User: The target is a bacterial HTH hxlR-type domain-containing protein.

Target sequence: MFVLGAAMNITMQPNEGLAITESDSVHEHAHCRAMGYILDRIADKWTIMAVGALSHGPMRFNEIMRKIGGVSHRMLTLTLRSLEREGLVTRTAFATIPPKVVYDLTDRGRSLLDPLTALSDWAHENRAAMEVDRARYDREQGTPSK

Starting antibody Fv: VH: QVQLQESGPGLVKPSETLSLTCTVSGFSVSSYSWHWVRQAPGKGLEWLGVIYVSRRTYYNTPFTSRLTISVDTSKNQFSLKLSSVTAADTAVYYCARDELGALDHWGQGTLVTVSS VL: EIVLTQSPDFQSVTPKEKVTITCRASQSVYRLLHWYQQKPDQSPKLLIKHATRLASGIPSRFSGSGSGTDFTLTINSLEAEDAATYYCQQGYRRPPTFGQGTKLEIK

Structure prediction before any mutation:
Amino acid sequence: MFVLGAAMNITMQPNEGLAITESDSVHEHAHCRAMGYILDRIADKWTIMAVGALSHGPMRFNEIMRKIGGVSHRMLTLTLRSLEREGLVTRTAFATIPPKVVYDLTDRGRSLLDPLTALSDWAHENRAAMEVDRARYDREQGTPSK
Amino acid sequence: QVQLQESGPGLVKPSETLSLTCTVSGFSVSSYSWHWVRQAPGKGLEWLGVIYVSRRTYYNTPFTSRLTISVDTSKNQFSLKLSSVTAADTAVYYCARDELGALDHWGQGTLVTVSS
Amino acid sequence: EIVLTQSPDFQSVTPKEKVTITCRASQSVYRLLHWYQQKPDQSPKLLIKHATRLASGIPSRFSGSGSGTDFTLTINSLEAEDAATYYCQQGYRRPPTFGQGTKLEIK
Repeated sequence: MFVLGAAMNITMQPNEGLAITESDSVHEHAHCRAMGYILDRIADKWTIMAVGALSHGPMRFNEIMRKIGGVSHRMLTLTLRSLEREGLVTRTAFATIPPKVVYDLTDRGRSLLDPLTALSDWAHENRAAMEVDRARYDREQGTPSK
Repeated sequence: QVQLQESGPGLVKPSETLSLTCTVSGFSVSSYSWHWVRQAPGKGLEWLGVIYVSRRTYYNTPFTSRLTISVDTSKNQFSLKLSSVTAADTAVYYCARDELGALDHWGQGTLVTVSS
Repeated sequence: EIVLTQSPDFQSVTPKEKVTITCRASQSVYRLLHWYQQKPDQSPKLLIKHATRLASGIPSRFSGSGSGTDFTLTINSLEAEDAATYYCQQGYRRPPTFGQGTKLEIK
């Protein structure tokens, strides 16, 4: 579900007997499902943070983990595997002792830096106001602030 | 509040090594990727290379044999060395920060003249 | 690798007019195209990141558009302080490359 501002209202503008067809509803659900598939792959916290870390160039696993902070080894493993599967990250293993593995963004992975920048800019612009609103909500719900 | 400032000799003799340092204020040099870009007098911008957070480097093809970029974390600096310079290396040299693929902060630039 | 070609190389314009500068890439760079302003004897300054997004502190009279291979920088209602050379730069594929520059002069 994804349409902003439009009334999900079943009546109205074109004529008084507005009819919503099953074909229209099916197309809307198919669009939502397609968007949902993409979001499942790229919208989680660790995926966004891993792409952000790799925007700073190729990194080994532990370098990524330190750059992100607060991610578990298991979670980063799953995240990088998913990114590799979707063609967003390359994984290169070098025959050294010990073995060295380096991750880097693919060209498709780098194309995510555009929407990531939009999200980063939005977060920067809104963080202070959100902190104020959160504190007000917590106070009004009777939660002791400390 | 990030500030970058290039420093180094303004005059270098042919065949010698050009050496510049970029001093970083406001952020840790270890947290970002850092670029060197130059501009010959009256010419456009030429990308030289980058040092990544991992300290791996990538140099523009013409410079792969002559260019070294390095980081000194104790001084919060990164540096450029360009060996075997000629008059063609006369330019203003800029350091810059990479933020999500864009160069969002630049130093003021330092002119380096290669002359006997 | 990726060549960026700007048009025009030079433009002389009257204050308060609309100015359009174009950048064409030799292959798609998606939206990973950035614009810089360089005033005489100054370092470049980021104006537009990712084709359309204003950098911090940049006046709203600047805007960017395009994706793929064709990009445009627009200055609505030109001001005297906008006299500068403008560069596009792609950050999609290594090595990053710059356009040749567009010099904007005020009549």

Model: All structures and binding effects here are computed rather than measured, and may be mistaken.

User: Numbering each chain sequentially, with H: for heavy, L: for light and no prefix for the target, what does H:Y32T do?

Model: H:Y32, in CDR-H1, rests against H56. The prediction is essentially unchanged, so the starting design remains the running best. Threonine hydrogen-bonds to H56, perhaps offsetting the lost ring contact.

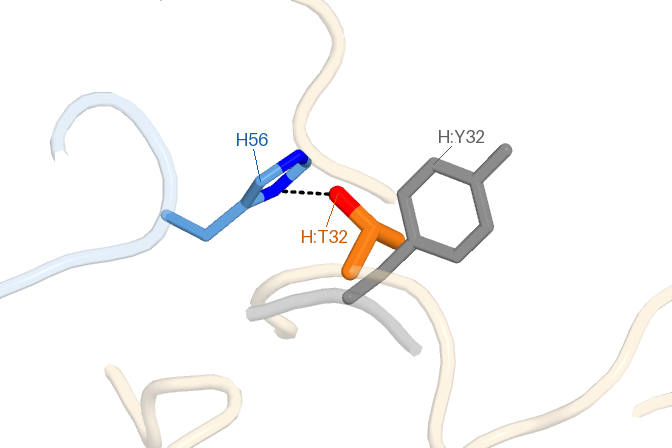
H:Y32T beside H56, with the old side chain gray, the new one orange and target residues blue. The close-ups each come from a single predicted structure, whose polar contacts are dashed; the description keeps to bonds found in a majority of the models.

User: What about L:Y92L?

Model: L:Y92, in CDR-L3, lies against D107 and makes a backbone hydrogen bond to R110. The modelled interaction gets much stronger, making this the running best. Leucine keeps the D107 contact, though this model lacks the hydrogen bond, and L:R94 no longer sits near the similarly charged R110. A smaller aliphatic side chain may let the loop settle with less repulsion.

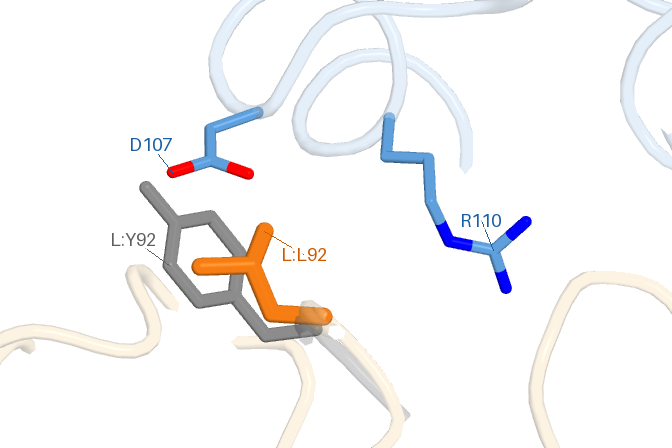
L:Y92L with D107 and R110.

User: And H:Y52L?

Model: H:Y52, in CDR-H2, covers H56, G57 and P58. The variant underperforms badly in silico and is dropped. It cannot be placed reliably on the target, so its contacts are unknown. This stretch probably needs a broad aromatic face, which leucine lacks.

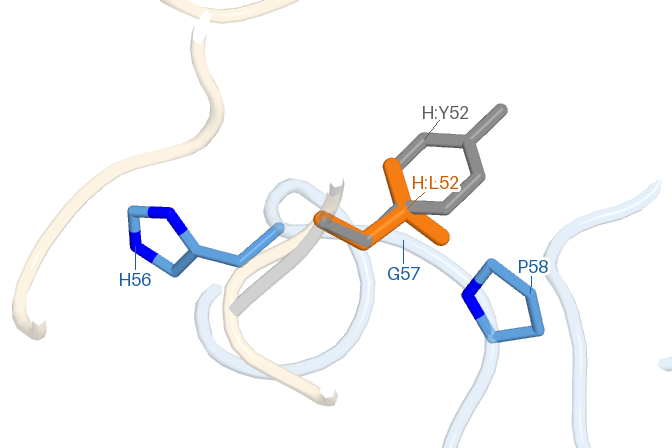
H:Y52L laid onto the earlier design's pose, with H56, G57 and P58.

User: How does L:K49Y fare?

Model: The framework residue L:K49 touches T117 and forms a salt bridge with D121. The prediction comes out level, and lysine stays. Tyrosine only grazes both residues, L:H50 loses T117 and L:L32 loses S111, while H:R56 gains contact with P58. The salt bridge appears dispensable.

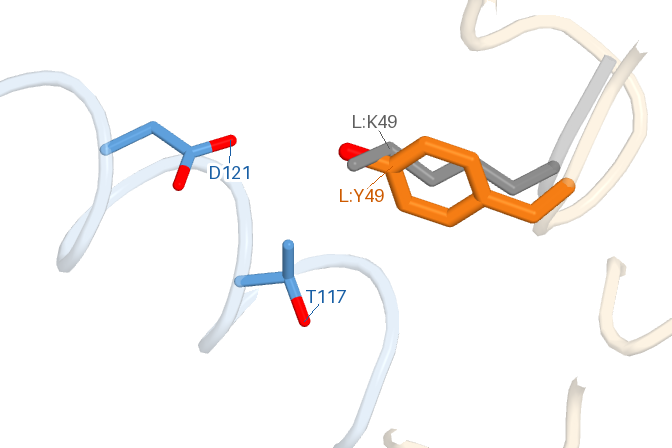
L:K49Y with T117 and D121.

User: What happens with H:S33A?

Model: H:S33, in CDR-H1, hydrogen-bonds to the backbone of H56. Alanine comes out ahead in the prediction and joins the running best. It hardly reaches H56, but the backbone of H:S31 now bonds to that residue. Removing the hydroxyl may let the loop sit more comfortably.

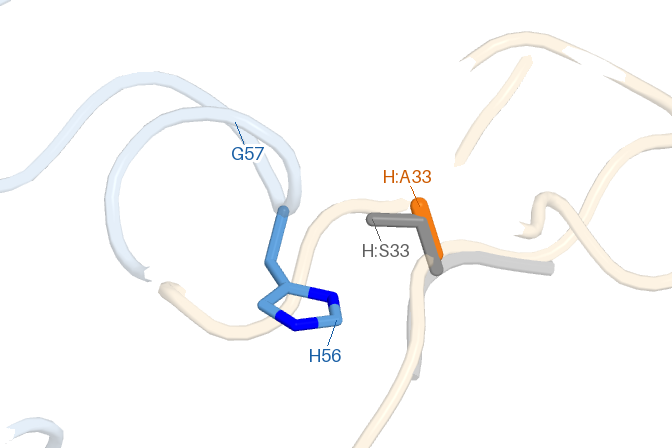
H:S33A with H56 and G57.

User: What does H:E99Y+H:L100S do?

Model: Both lie in CDR-H3, where H:E99 has no consistent target contact and H:L100 leans on L116 and T117. The pair outperforms the running best in silico and is carried forward. Both new residues touch T117, with H:Y99 hydrogen-bonding to D121 and H:S100 to T117. The bond from H:S31 to H56 disappears, as do the contacts of L:K49 with T117 and L:H50 with L113. New hydrogen bonds and one less negative charge near an acidic helix could explain the gain, but neither substitution can be credited alone.

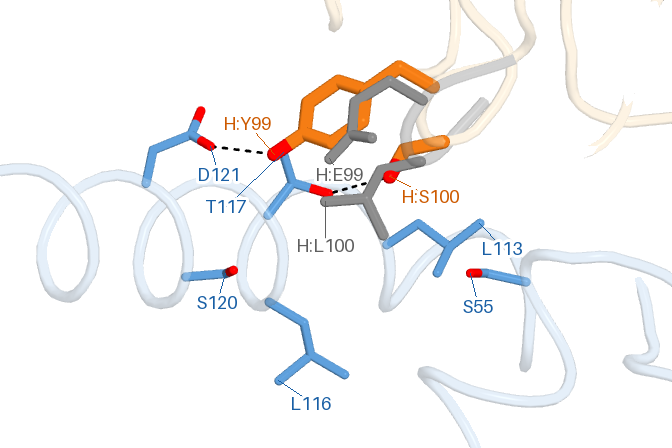
H:E99Y+H:L100S with nearby target residues, including L116, T117 and D121.

User: How about L:L92I?

Model: In the running best, L:L92 contacts D107 and shows the backbone bond to R110 again. The modelled interaction holds steady, so leucine stays. Isoleucine sits against D107, R110 and S111, suggesting that either branched aliphatic side chain fits.

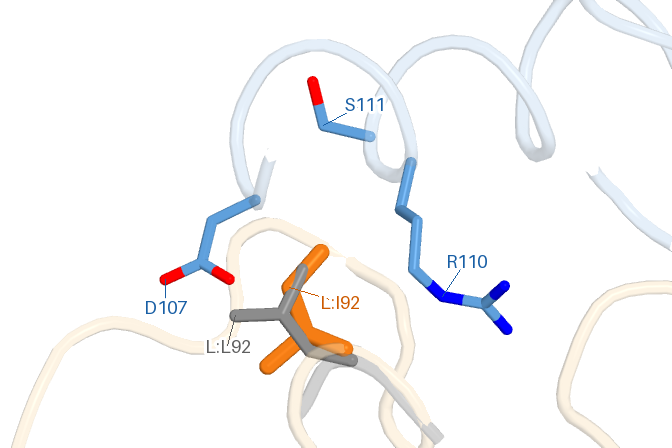
L:L92I with D107, R110 and S111.

User: And H:S100H?

Model: H:S100 touches T117 and hydrogen-bonds to it. This step is roughly a tie in silico, and serine is retained. Histidine keeps the bond and reaches L113 and L116, while L:K49 and L:H50 regain contacts along that helix. The contacts do not explain why this brings no gain.

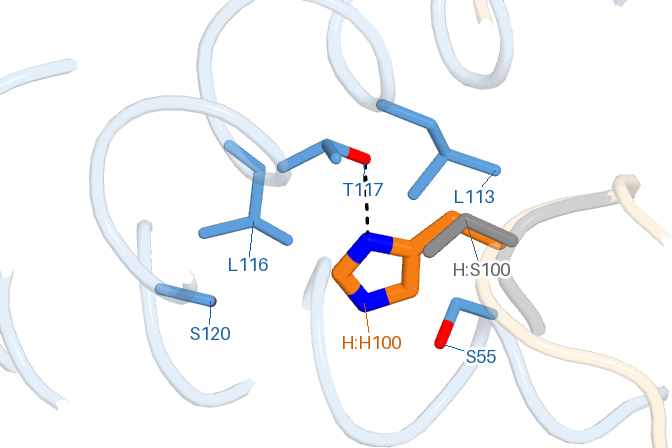
H:S100H with nearby target residues, including L113, L116 and T117.

User: What comes of H:V53I+L:H50L?

Model: H:V53, in CDR-H2, nestles against H56 and M59 and shares a backbone-to-backbone hydrogen bond with H56. L:H50, in CDR-L2, meets D114 and T117. The modelled interaction gets weaker, so neither substitution is kept. Isoleucine still touches H56 but loses the bond and M59, while H:S31 lets go of K67 and H:Y32 of H56. Leucine preserves the histidine's contacts, and L:R53 gains a bond to the D114 backbone. The bulkier isoleucine might displace the heavy-chain loops, but this step cannot separate the two effects.

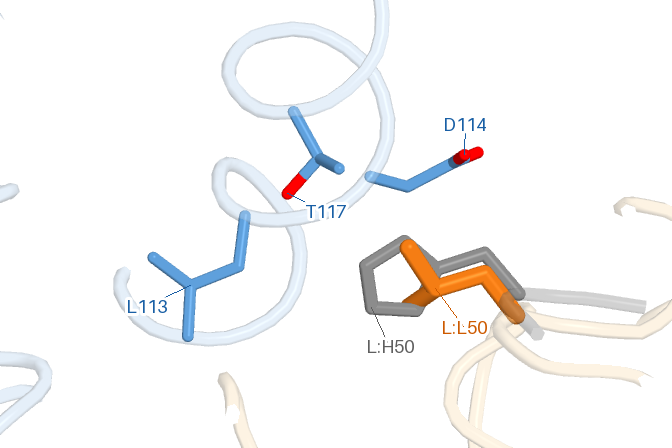
L:H50L with L113, D114 and T117.

User: What does H:S31N do?

Model: H:S31, in CDR-H1, hydrogen-bonds to K67 through its backbone. The prediction scarcely moves, leaving the running best as it is. Asparagine makes the same bond, which presumably depends little on the side chain.

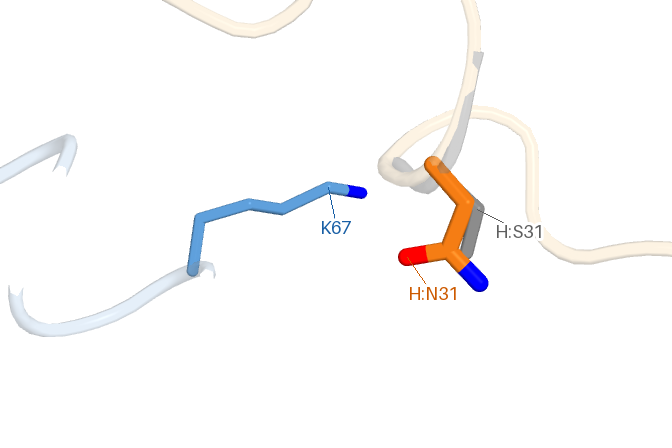
H:S31N with K67.

User: How does L:R94T fare?

Model: L:R94, in CDR-L3, forms a salt bridge with D104 on a target strand. Threonine comes out behind in the prediction and is set aside. It finds no lasting contact, H:R56 loses a bond to the P58 backbone, and L:L32 parts from S111. A short, neutral side chain likely cannot replace the charge pair.

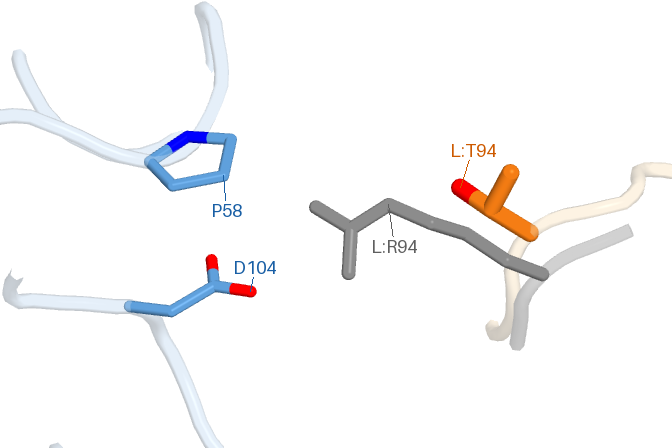
L:R94T with P58 and D104.

User: What about H:Y32N?

Model: H:Y32 still rests against H56. The variant performs about equally in silico, so tyrosine stays. Asparagine only brushes H56, while H:S100 gains contact with L113 and L:R53 engages D114 more fully. As with threonine, the ring seems optional here.

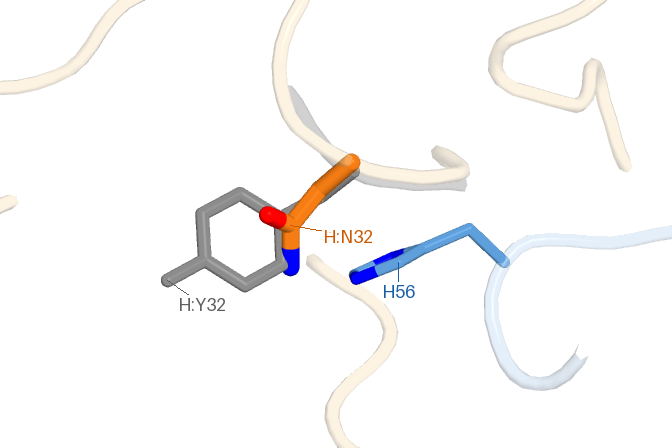
H:Y32N with H56.

User: And L:R94S?

Model: L:R94 pairs with D104 in the running best. With serine, the modelled interaction gets much weaker, and arginine is kept. Serine has no stable partner, the same P58 and S111 contacts vanish as with threonine, and L:G91 loses its backbone bond to R110, although L:H50 gains L113. Both substitutions suggest that the salt bridge steadies the wider interface.

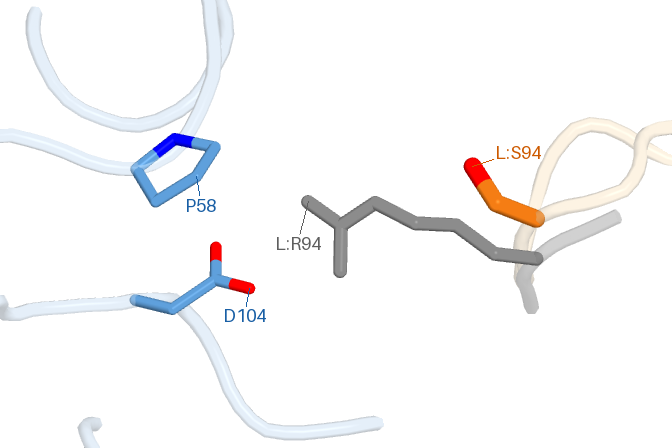
L:R94S with P58 and D104.

User: What happens with H:Y52W?

Model: H:Y52 spans H56, G57 and P58. Tryptophan comes out about even in the prediction and is not adopted. It covers the same residues, while L:R94 moves near the positive R110. Set beside the leucine result, this points to an aromatic ring as the feature that matters.

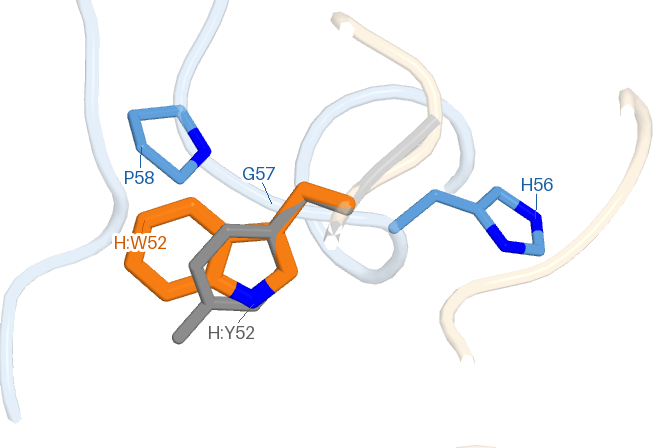
H:Y52W with H56, G57 and P58.

User: Which design is best overall?

Model: The one carrying H:S33A+H:E99Y+H:L100S+L:Y92L, which far outperforms the start in silico and has a confidently predicted interface.

Its sequence: VH: QVQLQESGPGLVKPSETLSLTCTVSGFSVSSYAWHWVRQAPGKGLEWLGVIYVSRRTYYNTPFTSRLTISVDTSKNQFSLKLSSVTAADTAVYYCARDYSGALDHWGQGTLVTVSS VL: EIVLTQSPDFQSVTPKEKVTITCRASQSVYRLLHWYQQKPDQSPKLLIKHATRLASGIPSRFSGSGSGTDFTLTINSLEAEDAATYYCQQGLRRPPTFGQGTKLEIK

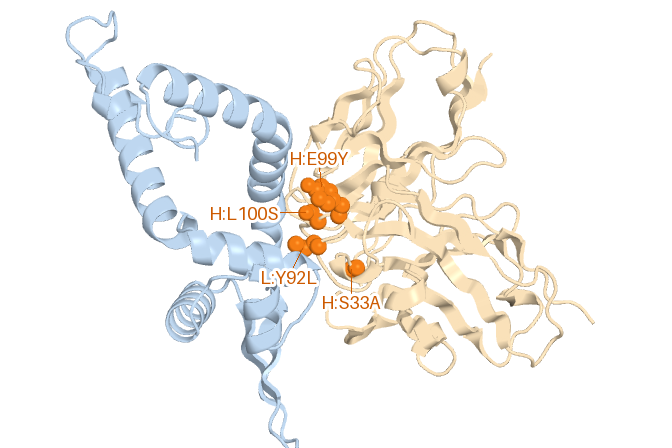
The whole final complex, with the target pale blue, the binder pale orange and side chains that differ from the start as orange spheres.

User: What does this target want from a binder?

Model: The predictions favor an aromatic ring at H:52 over H56, G57 and P58, arginine at L:94 to reach D104, and leucine or isoleucine at L:92 beside D107. They also favor alanine over serine at H:33, and H:Y99 together with serine or histidine at H:100, facing T117 and D121. L:R53 and L:R93 add modelled salt bridges to D114 and D107, though no step tests them. H:31, H:32 and L:49 tolerate the substitutions tried. The choices to avoid, by these predictions, are leucine at H:52, tyrosine at L:92, short neutral side chains at L:94, and the combination H:V53I+L:H50L.